Q: What is the starting design, and how does it sit on its target?

A: It is a 93-residue helical minibinder against a uroporphyrinogen decarboxylase (URO-D) domain-containing protein from Exiguobacterium.

Target: MSETLERYPPDQFMIPCHLIGKNFSPRVASEKTGIRFYTQTEVGEMERIGKQIATHGHASFEPPMEFQQMENPYIGLFWMVDTLTEHIDTLRSCGADHIYIDLGVIYYGDLKLGFDPDFLMKLANLKIEFWISGYEEKGENS

Starting binder: NKFKRRRRAYYLFKIIQYLRRIESKADEDVKEELEELIKEVQKVLEKVKKGDADSEEIQELYDIAEDLLEKIADKYPHFDFNEIADLMDMVIQ

Computed backbone of the complex, before any changes:
Amino acid sequence: MSETLERYPPDQFMIPCHLIGKNFSPRVASEKTGIRFYTQTEVGEMERIGKQIATHGHASFEPPMEFQQMENPYIGLFWMVDTLTEHIDTLRSCGADHIYIDLGVIYYGDLKLGFDPDFLMKLANLKIEFWISGYEEKGENS
Amino acid sequence: NKFKRRRRAYYLFKIIQYLRRIESKADEDVKEELEELIKEVQKVLEKVKKGDADSEEIQELYDIAEDLLEKIADKYPHFDFNEIADLMDMVIQ
């Protein structure tokens, strides 16, 4: 764990990972990886909103809730990158053509993120998109 | 608890951002309905931030949103509604 991360912790991370693919089967991916998706759609299923038949598979997962509730918000993010590192080749072989993390950052006042070089290298090696969405909590501590 | 309140507020905020993206692509009549939904989501977001929203109120918002989104999906079958469905699930958890 980098000392930079410890100096500038945001209040909370939300760490969903989304997988999409024209030939993606979340069911097969879950069977092969053990990843539990909190939402999933197979090609050929009726989409949940709208009555159209899905032309792409779609799934999302997040770290176990206990990791997301830890004092150090980076722990869940490290879990996500490590989990993806272990399974990325399998996920792509199951048809996941587009994989991305949409990191939610909940902060008060100053938004500061710190990433050490080892983490950045792991993330880059995944060849996924990494998005950041900031949400400032104002006045919540009074 | 504080984690659940933060999680709900965050995902309600994400729902608002999604709705504004869809609004930018929609016809004027649909834009008006989306503006009304955005206002309702904003009201619930403010209550969640204060700790005043209960689960029944969030479920009512969810039902209103689904009804409108189904009507929009009929008119715009090419829009991707998976993102909003996921966001709505995250608010309820």

The binder's first helix lies across the target's Met14, Ile106 and Tyr135, while its third and fourth gather around the target's Ile49 loop and nearby strands. All structures and binding effects here are computed predictions, not experimental measurements. Each round mutates the best design so far, called the reference.

Q: Round one is F13W. Phe13, in the first helix, rests on the target's Tyr135. What happens?

A: Predicted binding is improved, and Trp13 enters the reference. It keeps Tyr135 and also reaches the target's Ser133 and Gly134, so the larger ring probably covers more of that strand.

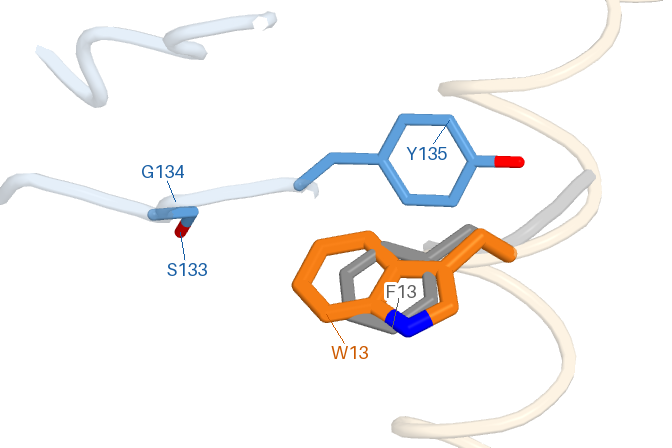
F13W beside the target's Ser133, Gly134 and Tyr135, with the old side chain gray, the new one orange and target residues blue. Here and below, any dashes link polar atoms that lie close in one sampled model; only those that persist from model to model count as bonds in the text.

Q: Round two pairs E70D with P77Q. Glu70, in the third helix, touches the target's Ile49 and hydrogen-bonds to its Gly50 backbone; Pro77, in a loop, grazes its Gln52.

A: Predicted binding is unchanged, so the reference stays. Asp70 keeps the backbone bond and trades Ile49 for a salt bridge with the target's Lys51, perhaps an even exchange. Gln77 remains peripheral.

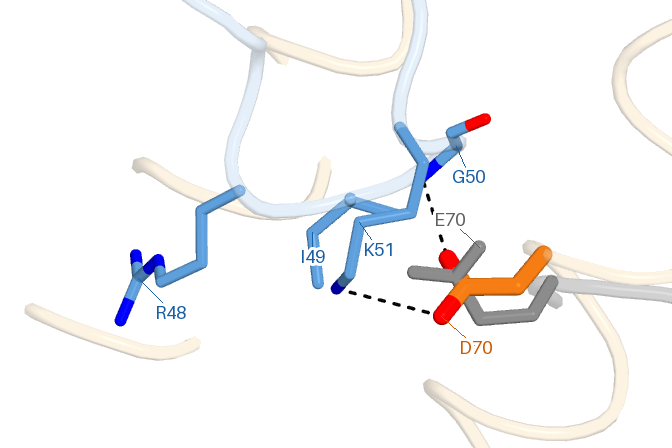
E70D with the target's Ile49, Gly50 and Lys51.

Q: What about L69F? Leu69, also in the third helix, leans on the target's Ile49.

A: This too leaves predicted binding unchanged and is not kept. Phe69 meets the same isoleucine, and its extra bulk finds no new partner.

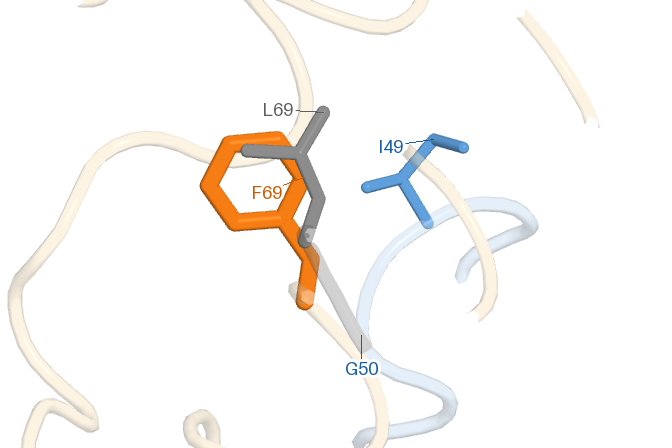
L69F with the target's Ile49 and Gly50.

Q: And R7E? Arg7, in the first helix, forms a salt bridge with the target's Glu62, touches its Met65 and hydrogen-bonds to its Gln68.

A: Predicted binding is reduced, so Arg7 stays. Glu7 loses those contacts and puts a negative charge near Glu62, probably turning attraction into repulsion.

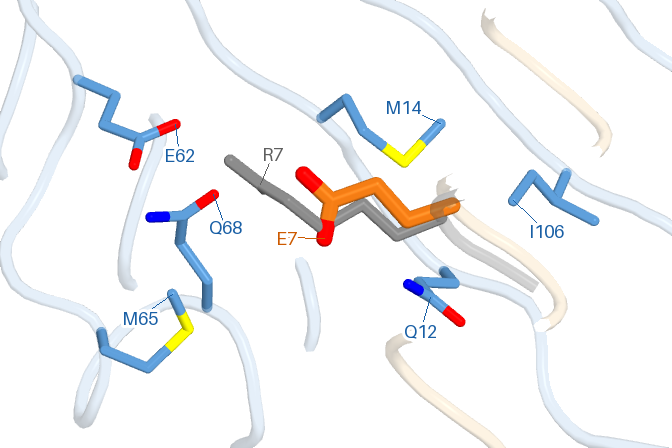
R7E with the target's Glu62, Met65 and Gln68.

Q: Round five combines F3W and R7K. Phe3 nestles among the target's Gln12, Met65, Gln68 and Gln69, and Arg7 pairs with its Glu62.

A: The pair leaves predicted binding unchanged and is set aside. Trp3 keeps the same neighbours and adds a hydrogen bond to the Gln68 backbone. Lys7 retains the salt bridge but swaps Met65 and Gln68 for the target's Met14. Preserving ring and charge may be enough.

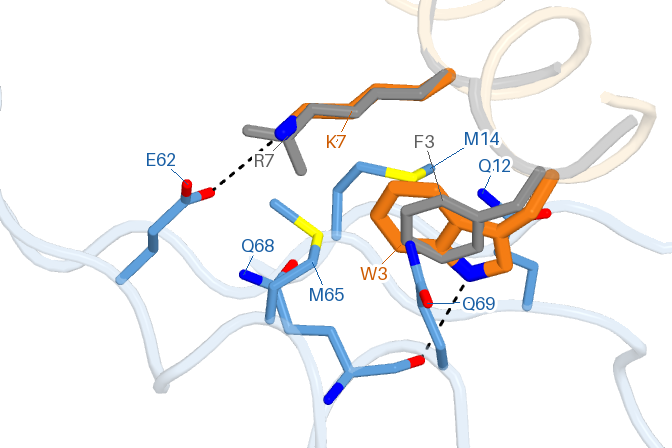
F3W and R7K with the target's Gln12, Glu62, Met65 and Gln68.

Q: Next come F3Y and E70P, changing that same ring and the glutamate bonded to the target's Gly50 backbone.

A: Here predicted binding is reduced, and neither is kept. Tyr3 retains its packing and adds a hydrogen bond to the target's Gln68, while Pro70 loses the Gly50 bond and the Ile49 contact. Proline also disrupts helices, making it the likelier cause, though the mutations are not separated.

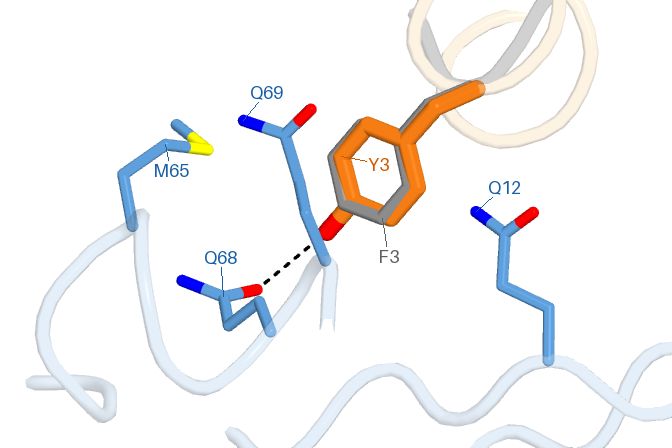
F3Y with the target's Gln12, Met65, Gln68 and Gln69.

Q: What of R6S with N82K? Arg6 forms salt bridges with the target's Asp11 and Glu137; Asn82, in the fourth helix, hydrogen-bonds to its His58.

A: Predicted binding is reduced, so both are dropped. Ser6 manages only a hydrogen bond to Glu137. Lys82 gives up the His58 bond for a salt bridge with the target's Glu47. Losing arginine's charge and reach may matter, but either mutation could be responsible.

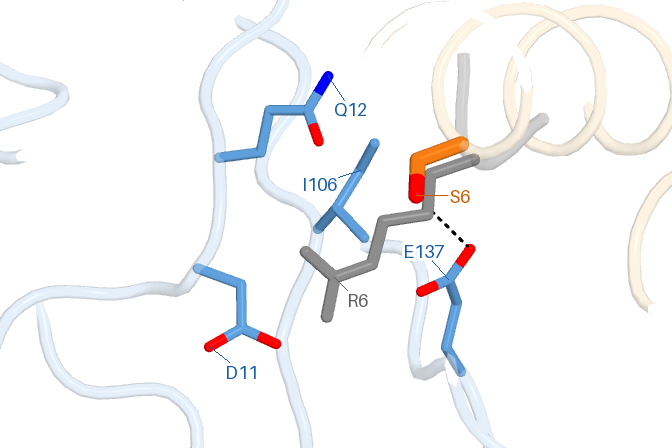
R6S with the target's Asp11 and Glu137.

Q: Round eight is Y11F. The binder's Tyr11 lies against the target's Met14.

A: With predicted binding unchanged, the reference stands. Phe11 makes the same contact, suggesting the hydroxyl contributes little.

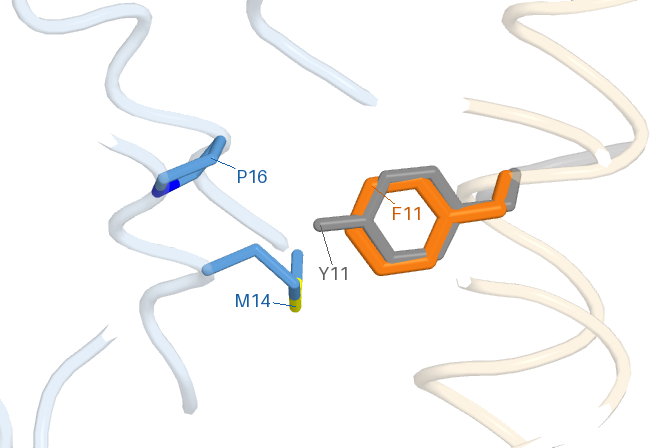
Y11F with the target's Met14 and Pro16.

Q: And Y10W, next door? Tyr10 sits amid the target's Met14, Gly104, Ile106, Ser133 and Tyr135.

A: Predicted binding is reduced, and Tyr10 remains. Trp10 gains the target's Pro16 and a hydrogen bond to the Ser133 backbone, but loses Ile106. The binder's Arg7 and Tyr11 change partners too, so the larger ring may fit only by disturbing its neighbours.

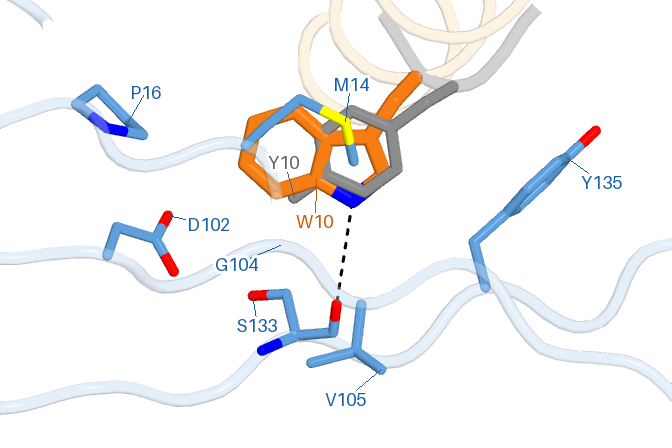
Y10W with the target's Met14, Pro16, Gly104, Ser133 and Tyr135.

Q: How does Y10F fare in that same spot?

A: It leaves predicted binding unchanged and is not adopted. Phe10 keeps all of tyrosine's packing partners, so the ring seems to matter more than the hydroxyl.

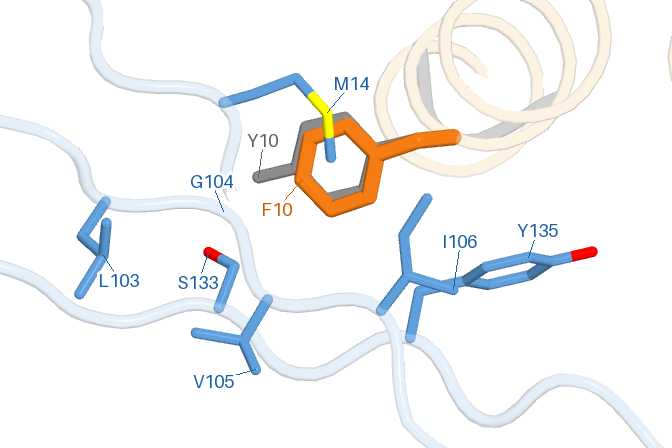
Y10F with the target's Met14, Gly104, Ile106, Ser133 and Tyr135.

Q: Round eleven is E70Q, at the glutamate touching the target's Ile49 and Gly50.

A: Predicted binding is unchanged, so Glu70 stays. Neutral Gln70 still bonds to the Gly50 backbone and now rests against the target's Lys51. A negative charge appears dispensable here.

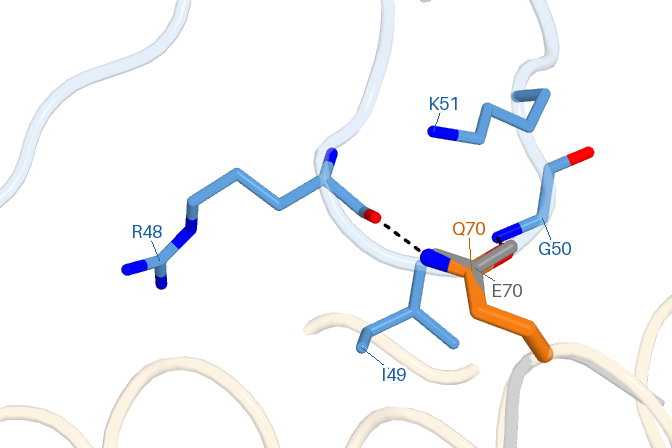
E70Q with the target's Ile49, Gly50 and Lys51.

Q: What about Y10G with D86M? Tyr10 fills its site beside the target's Met14 and Ile106, while Asp86, in the fourth helix, only brushes its His18, Thr39 and Ser60.

A: Together they give reduced predicted binding and are discarded. Met86 settles against those residues, but Gly10 hardly reaches the target. The missing ring and glycine's poor helix-forming tendency plausibly explain the loss, though Met86 cannot be cleared.

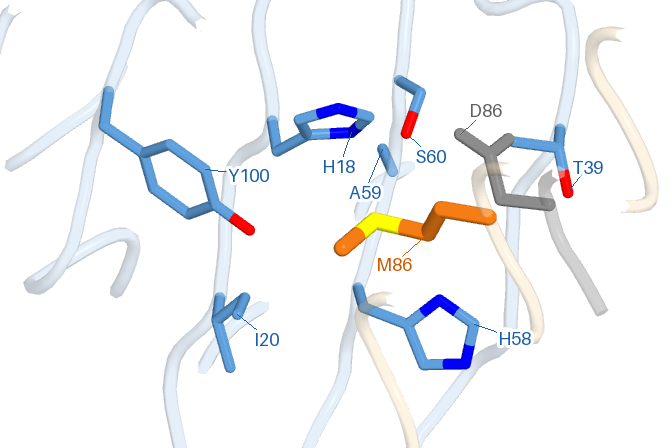
D86M with the target's His18, Thr39 and Ser60.

Q: Round thirteen joins K49R to E70D. The binder's Lys49, in the second helix, scarcely reaches the target's Tyr135, and Glu70 holds its Gly50 backbone.

A: Predicted binding is improved, and both mutations join Trp13 in the reference. Arg49 hydrogen-bonds to Tyr135 and forms a salt bridge with the target's Glu140. Asp70 keeps the Gly50 bond and pairs with the target's Lys51. Since E70D brought no gain alongside P77Q, arginine's longer reach is the likelier explanation, but K49R is not tested alone.

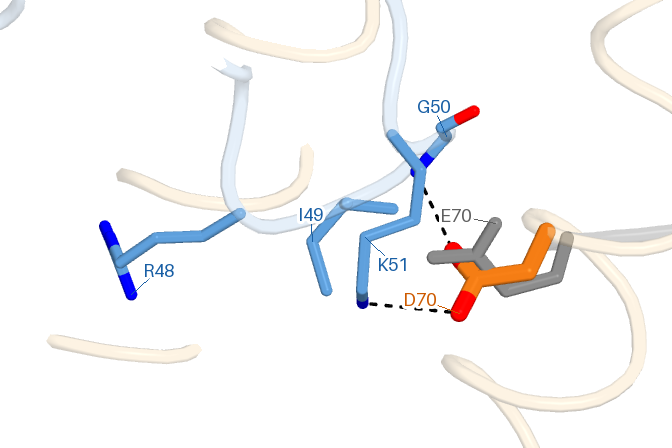
E70D with the target's Ile49, Gly50 and Lys51.

Q: And Y10M, replacing the ring that lies among the target's Met14, Ile106 and Tyr135?

A: The result is reduced predicted binding, so Tyr10 stays. Met10 keeps every packing partner and adds the target's Val105, so the contacts alone do not explain it. A flexible chain may fill this site less well than a flat ring.

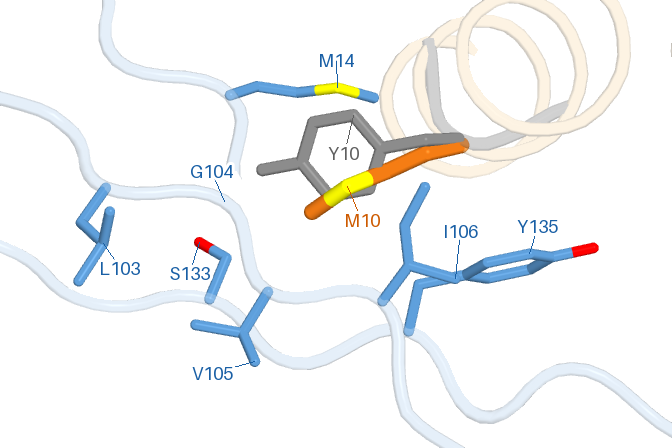
Y10M with the target's Met14, Val105, Ile106 and Tyr135.

Q: Next are K14H and F81Q. The binder's Lys14 forms a salt bridge with the target's Asp102 and a hydrogen bond with its Ser133; Phe81, in the fourth helix, presses on its Ile49.

A: Predicted binding is sharply reduced, and neither is kept. His14, shorter and mostly neutral, loses both interactions. Gln81 still touches Ile49, but offers a polar group to a greasy side chain. Either change, or both, could account for the drop.

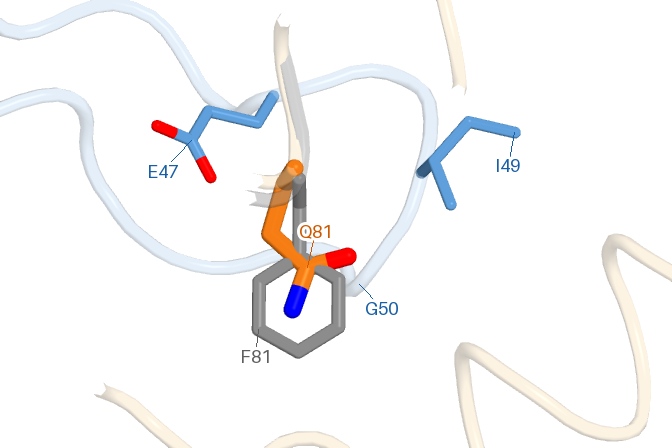
F81Q with the target's Glu47, Ile49 and Gly50.

Q: What about R7Y with A85I? Arg7 pairs with the target's Glu62, and Ala85, in the fourth helix, touches its Ile49.

A: Predicted binding is reduced, leaving the reference as it is. Tyr7 meets the target's Met14 and hydrogen-bonds to Glu62, but cannot form a salt bridge. Ile85 adds contact with the target's Arg48. Losing the positive charge fits the R7E result, although crowding by isoleucine may contribute.

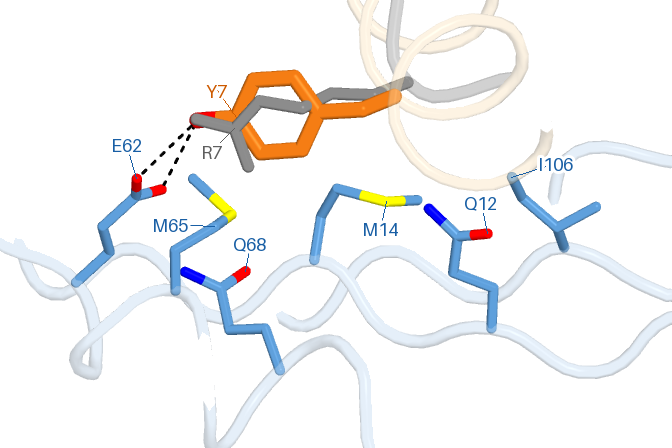
R7Y with the target's Met14, Glu62, Met65 and Gln68.

Q: Which design is best overall?

A: The one from round thirteen, carrying F13W, K49R and E70D. Its predicted binding is improved over the start, and its interface is modelled with confidence.

Final binder: NKFKRRRRAYYLWKIIQYLRRIESKADEDVKEELEELIKEVQKVLEKVRKGDADSEEIQELYDIAEDLLDKIADKYPHFDFNEIADLMDMVIQ

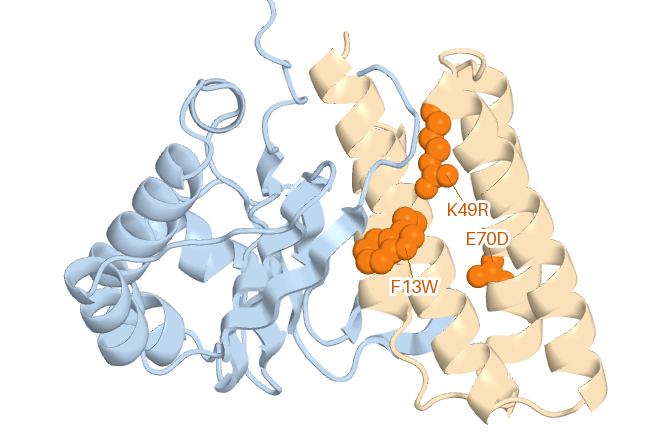
The final complex, with the target pale blue, the binder pale orange and the side chains that differ from the start as orange spheres.

Q: What does this target want from a binder?

A: The predictions favor aromatic side chains along the binder's first helix: tyrosine or phenylalanine at 10 and 11, tryptophan at 13, and a ring at 3. They favor a positive charge at 7, facing the target's Glu62. Mutations made only in pairs also point to the binder's Arg6, Lys14 and Arg49, facing the target's Glu137, Asp102 and Glu140.

Around the target's Ile49, the favored design keeps hydrophobic residues at binder positions 69, 81 and 85, with aspartate, glutamate or glutamine at 70 bonding to the target's Gly50 backbone. The predictions argue against glutamate at 7 and tryptophan or methionine at 10. Less certainly, they warn against glycine or proline in these helices, and against giving up the charge at 14 or the ring at 81.